# Mutating a nanobody against RuvC

The target was the Holliday junction resolvase RuvC from Alphaproteobacteria.

Target sequence: MLAIAPCTRGVAYACFEGPLSPVDWGLKRTKGKNKNVEGFKAVNALVERLQPDVIVLHEYALPGVRRSQRVRRLQHLIATYAHAQAIEVRRYTRRDIEKVFKKLGAATRYEIAQVIAGQVHAFGHRLPPPRKLWMTEDPRMTLFEAAALALTYFGERGLLPDEGP

Starting nanobody, numbered sequentially rather than by an antibody scheme: QVQLQESGGGLVQAGGSLRLSCAASGSIDDFLSMDWDRQAPGKQRELVATIYVLNFTIYADSVKGRFTISRDNAKNTVYLQMNSLKPEDTAVYYCNAVRDDEDDGEVIYWGQGTQVTVSS

Co-folded model of the target and the binder:
Amino acid sequence: MLAIAPCTRGVAYACFEGPLSPVDWGLKRTKGKNKNVEGFKAVNALVERLQPDVIVLHEYALPGVRRSQRVRRLQHLIATYAHAQAIEVRRYTRRDIEKVFKKLGAATRYEIAQVIAGQVHAFGHRLPPPRKLWMTEDPRMTLFEAAALALTYFGERGLLPDEGP
Amino acid sequence: QVQLQESGGGLVQAGGSLRLSCAASGSIDDFLSMDWDRQAPGKQRELVATIYVLNFTIYADSVKGRFTISRDNAKNTVYLQMNSLKPEDTAVYYCNAVRDDEDDGEVIYWGQGTQVTVSS
């Protein structure tokens, strides 16, 4: 399973072989004017190397979701590519993610990242400090966006503990 | 600004073949995608084929196995090889190209079209 979260800095991803078992993760940075060309090339390389059976993405069904139109177009292209490769695509709304993480005691974006850092050993030291209202979000939070998609996928399948530990 | 010029349309008998060309006035290396669309009289324009960066291709179900989209970056040209043509393929065929720029957003360049007529 490969979770992919496109963002302004590039493409965040997390590949899991089991519910709490990440095998590869990171941020494929994009620069310059052709960010979606670079982002698609990065996704193609990840899919070729990791050979996922399912790709997990955000669902941006409502216009009120705060994502740039460029990022939305890249995510649409990733979904189109996955379908053409006969790779299963799963999409989750913010509400779907919140429903799974509420059972784990998290309501806010940062609390979700705290739960992930606590449950996924490889991510424990990657959690940035909480941001203050005047600060921009730490780029390391993009990993936790991808990881939240991954854990939502397993949580819907009943493979995550409720409220614990 | 890039200009697109289609060519290769014409009249052909059912079962025949045509090759459409779409020549760009500038480099096509950094386009996200280039498409062939078609519009038959009284119908809406429909996507026929798309070629993305890295030569990833998508086809309409009605043309799969009969049509092939390809590109030659050295010639700044995209092709549509159309085989086993049917009367239902009769339409004006349009080339278009998509650049996805961080500053300008999605920019779409359009050709003027070339007529394909398939007689029974």

All structures and mutation effects here were computed, not measured in experiments.

1. Y52R was predicted to come out far behind the parent sequence, at this point the starting nanobody. Y52, in the binder's CDR2 loop, had rested against target L77, and with arginine there the complex could not be placed reliably. A charged group was probably a poor partner for that hydrophobic helix surface.

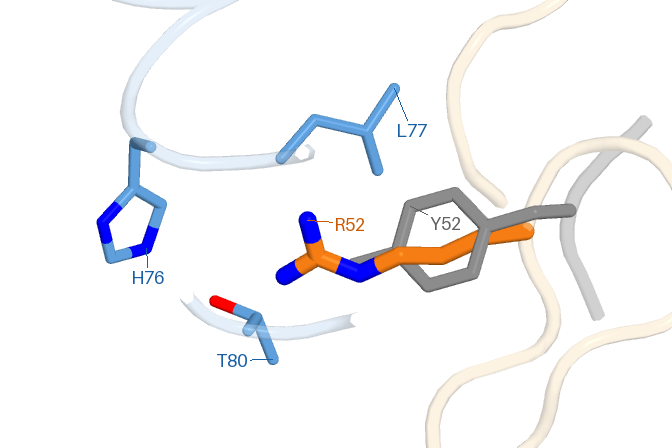
Y52R near target H76, L77 and T80, with the old side chain in gray, the new one in orange and target residues in blue. Dashes in these pictures mark polar contacts in a single prediction; the description keeps to bonds found in a majority of the models.

2. What I58V did to predicted binding was essentially nothing. The shorter CDR2 side chain only grazed target T80, where isoleucine had packed, and binder D101 lost its contact with target K33. Neither contact seemed to matter much, and I58 was retained.

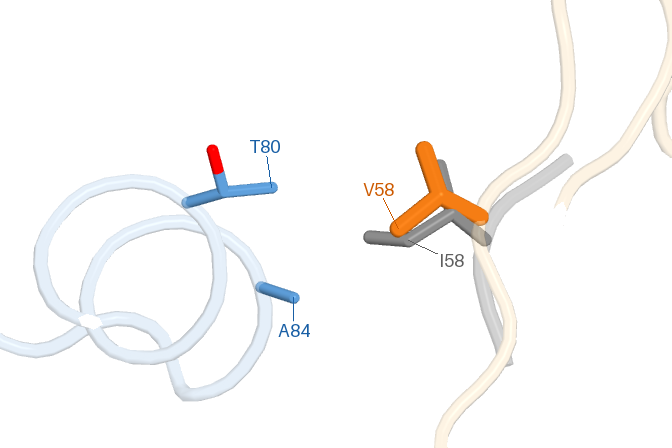
I58V beside target T80 and A84.

3. In the model, D30L/G105A left the nanobody no better or worse at binding, and the pair was not kept. In CDR1, leucine only brushed target N34, which aspartate had lain against, while position 105 in CDR3 stayed at the fringe of target R73. Binder E102 lost its salt bridge to target K35 as binder D104 gained one to target R70, perhaps an even trade.

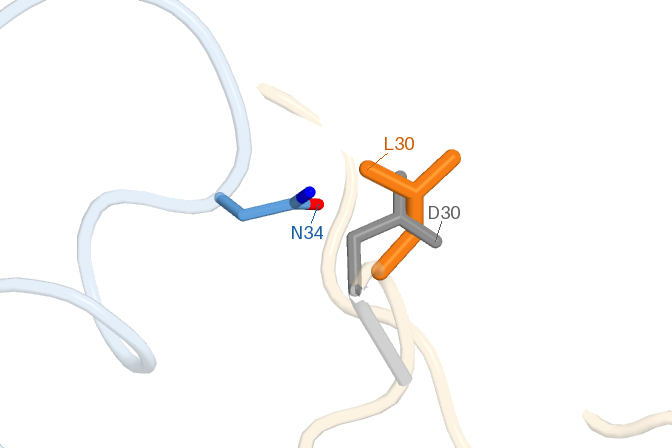
D30L beside target N34.

4. F31A/D100V was expected to fall behind the parent sequence. F31 in CDR1 had only skimmed target V37, but D100 in CDR3 had made a hydrogen bond to target N36 and a salt bridge to target R73. The variant gave no dependable binding arrangement. Losing those polar bonds was a plausible cause, though F31 might also have supported its own loop.

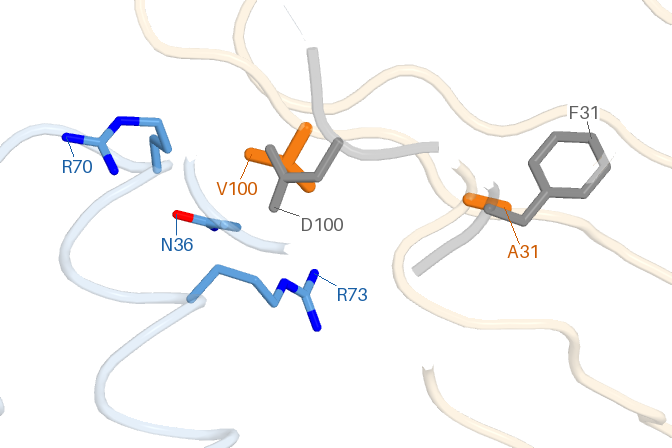
F31A/D100V with target N36, R70 and R73.

5. The computed effect of F56I/D101R was a large drop in binding. F56 in CDR2 had covered target F40, T80, Y81 and A84, and D101 in CDR3 had touched target K33. No trustworthy complex emerged, so either the loss of a broad aromatic ring or a positive charge beside lysine could have been responsible.

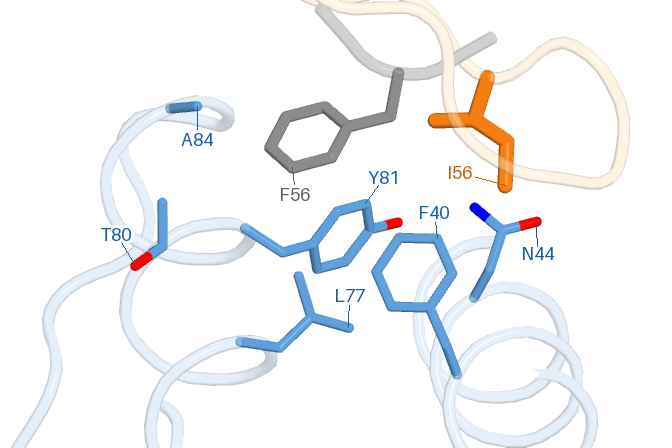
F56I among target F40, N44, L77, T80, Y81 and A84.

6. G105P appeared to leave modelled binding about where it was. Like glycine, proline made only glancing contact with target R73. Binder D101 came away from target K33 and binder E102 lost its salt bridge to target K35, again suggesting that these contacts were dispensable. The parent sequence stayed unchanged.

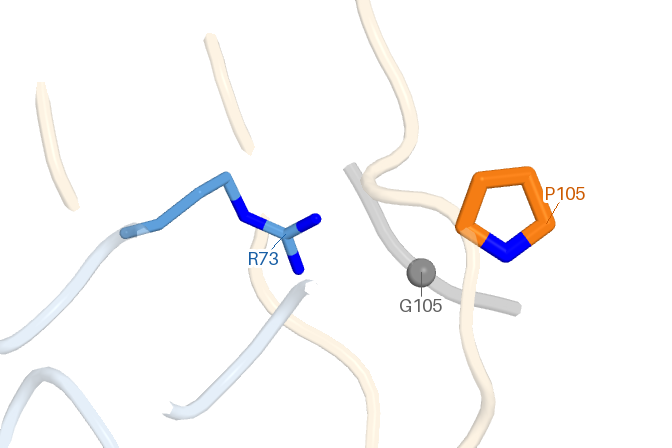
G105P beside target R73.

7. L54V was predicted to come out ahead, and it became the new parent sequence. Valine kept this CDR2 position against target K41 and N44 and also reached F40. Binder Y52 picked up target F40 and binder E102 packed against target R70, while binder V53 and I58 eased off target F40 and T80, respectively. The compact, branched side chain may have let the loop settle better against the helices.

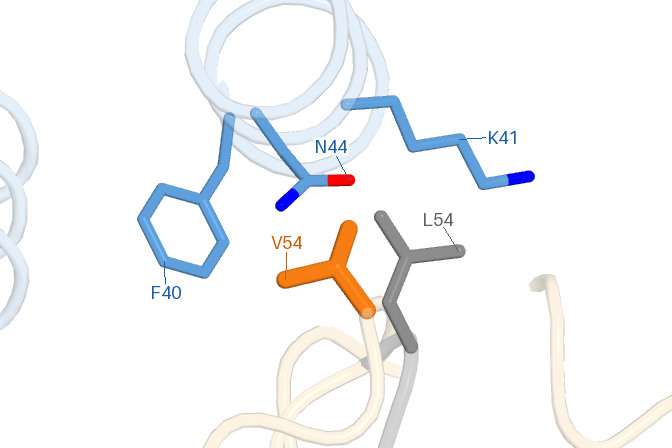
L54V with target F40, K41 and N44.

8. What E106R did to predicted binding was improve it, so it was carried forward. Both residues at this CDR3 position lay against target R73, and glutamate's original salt bridge to it was already absent from the parent sequence. Arginines can stack despite their like charges, but the contacts did not explain the gain: the only other change was binder E102 leaving target R70.

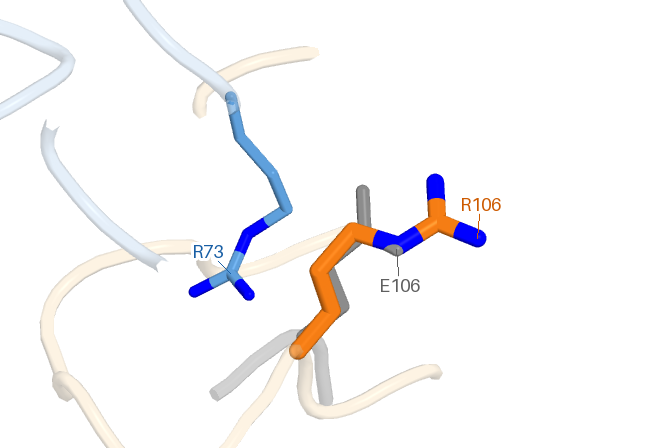
E106R beside target R73.

9. In the model, D30Q/Y52W left the nanobody worse at binding. Glutamine gave up the hydrogen bond that D30 now made to target N34. Tryptophan kept tyrosine's contacts with target F40 and L77 and spread onto T80 and Y81, while binder F56 lost its hold on target F40, T80 and Y81. The larger ring seemed to crowd out its neighbor, although the missing hydrogen bond may also have counted.

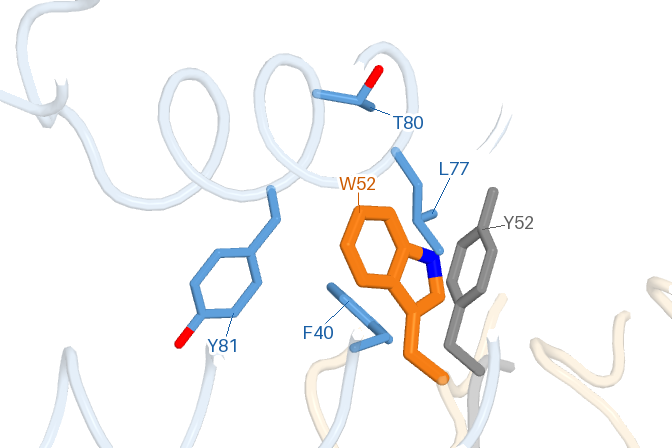
Y52W with target F40, L77, T80 and Y81.

10. V53F/V54P was expected to trail the parent sequence by a wide margin. Phenylalanine kept target K41 but lost V37, and proline kept target N44 but lost F40 and K41. Binder F56 gained target L77, evidently too little to compensate. Together, a bulky ring and a constrained backbone probably spoiled the fit of CDR2 along this helix.

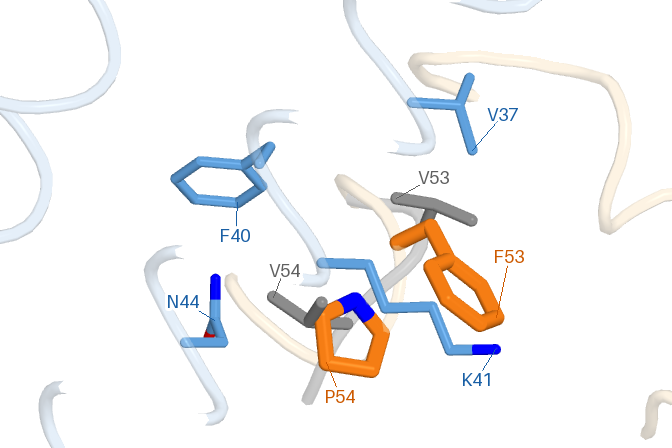
V53F/V54P with target V37, F40, K41 and N44.

11. D100L/R106Q sharply reduced computed binding. Leucine still touched target N36 and R73 but could form neither aspartate's hydrogen bond nor its salt bridge. Glutamine hardly reached target R73, and a new backbone hydrogen bond between binder D104 and that residue did not rescue the variant. As in round 4, the polar bonds of D100 looked important, but a second mutation clouded the case.

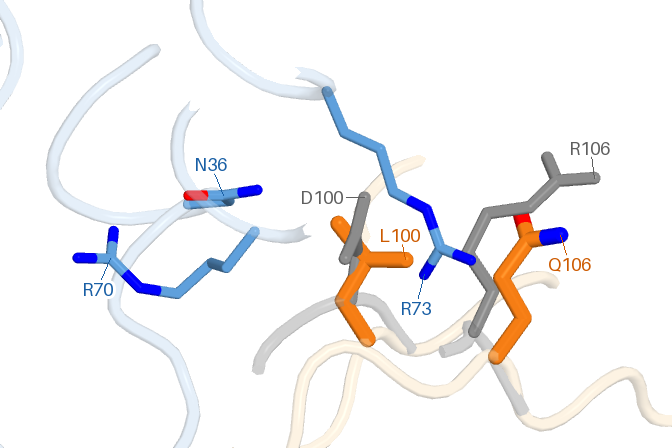
D100L/R106Q with target N36, R70 and R73.

12. V53P/G105R appeared to make the nanobody a better binder in the model, and both mutations joined the parent sequence. Proline held target V37 and K41 and added F40, while R105 remained only marginally in touch with target R73. Binder F56 gained target L77, and salt bridges formed from binder D30 to target K33 and from binder D104 to target K35. Meanwhile, binder Y52 and V54 released target F40, and V54 also left target K41. The gain may have come from this broad resettling, and neither mutation could be credited alone.

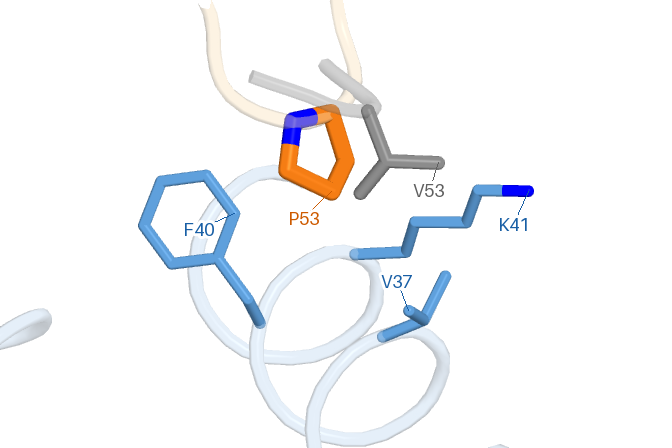
V53P with target V37, F40 and K41.

13. R99Q/D103N was predicted to finish level with the parent sequence and was not adopted. Neither CDR3 residue had held a lasting contact with the target. Afterward, Q99 merely brushed target N34 and N103 still had no steady partner, so these charges seemed to contribute little.

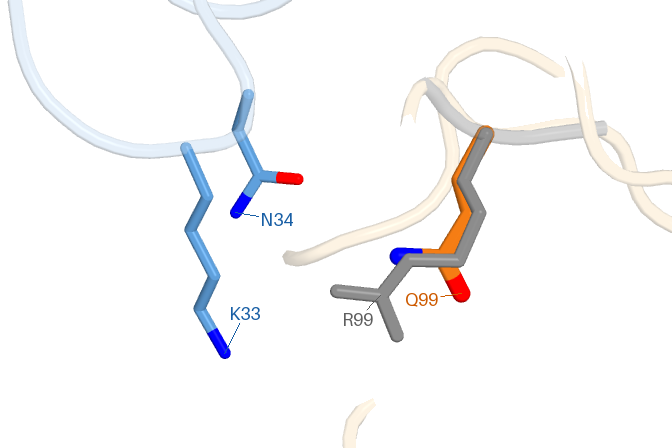
R99Q near target K33 and N34.

14. What Y52D/D100V did to predicted binding was reduce it severely, leaving no reliable model of the complex. Aspartate put a charge where tyrosine had met the hydrophobic target L77. Valine removed the group that bonded to target N36 and R73. Both positions had featured in earlier losses, and either mismatch could have contributed here.

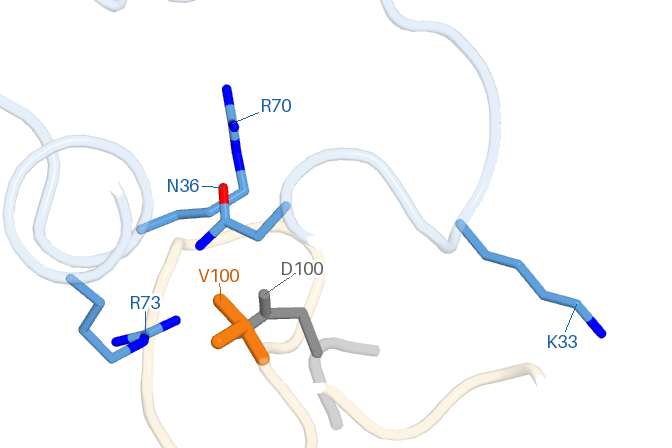
D100V laid onto the earlier design's pose, with target K33, N36, R70 and R73.

15. In the model, F56Y/D104N left the nanobody far worse at binding. Tyrosine kept most of phenylalanine's contacts but lost target T80. D104 had formed salt bridges to target K35 and R70 and a backbone hydrogen bond with R73, whereas asparagine bonded to target S68 instead. Removing a negative charge from this basic patch was a likely cost, as was adding a hydroxyl to the hydrophobic one.

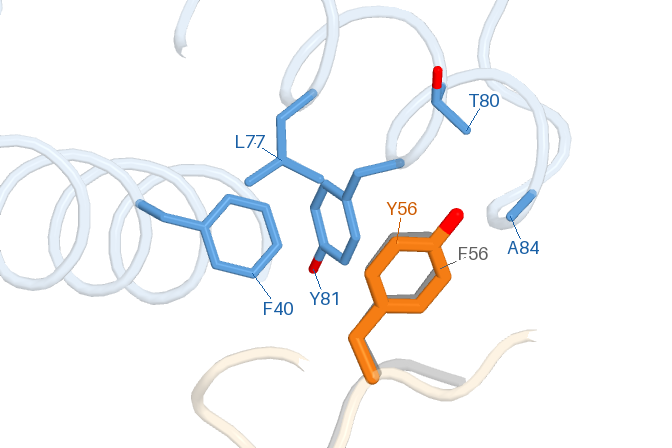
F56Y among target F40, L77, T80, Y81 and A84.

16. I58T was expected to come out even with the parent sequence, which was retained. Isoleucine and threonine both just skimmed target T80. Together with round 2, this suggested an edge position that tolerated smaller side chains, whether polar or not.

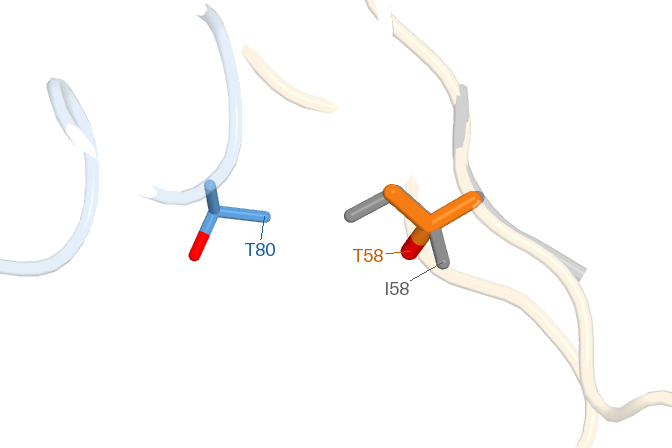
I58T beside target T80.

The best design came from round 12 and carried V53P/L54V/G105R/E106R. It was predicted to bind far better than the starting nanobody, with a confidently modelled interface.

Final sequence: QVQLQESGGGLVQAGGSLRLSCAASGSIDDFLSMDWDRQAPGKQRELVATIYPVNFTIYADSVKGRFTISRDNAKNTVYLQMNSLKPEDTAVYYCNAVRDDEDDRRVIYWGQGTQVTVSS

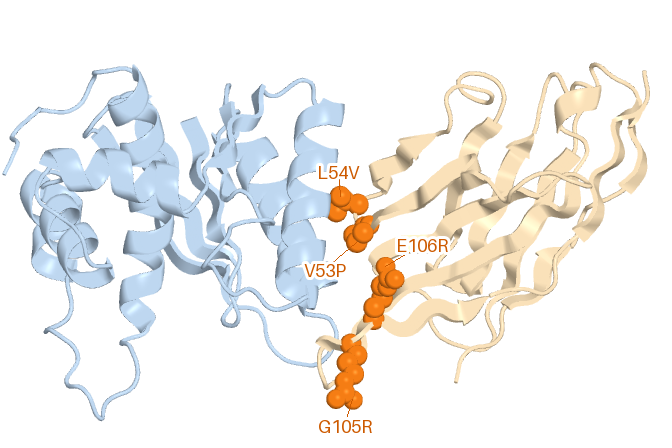
The whole final complex, with the target in pale blue, the binder in pale orange and side chains that differ from the start as orange spheres.

The predictions favored a binder that met two kinds of surface on RuvC. The largely hydrophobic helical face around target V37, F40, L77 and Y81 was covered by binder L32, the aromatic rings of Y52 and F56, and the compact P53 and V54. Of the compact pair, only V54 showed a benefit on its own. The polar, basic patch of target K35, N36, R70 and R73 was matched by aspartates at binder positions 100 and 104, with binder D30 engaging target K33 and N34 nearby. Charge matching was not the whole story, since arginine outperformed glutamate at binder position 106.

Binder positions 58, 99, 103 and 105 tolerated the substitutions tried. The predictions argued against a charged residue at binder position 52. With the caution that these were tested only in pairs, they also disfavored extra bulk at 52 or 53, proline at 54, isoleucine or tyrosine at 56, and the loss of either aspartate at 100 or 104.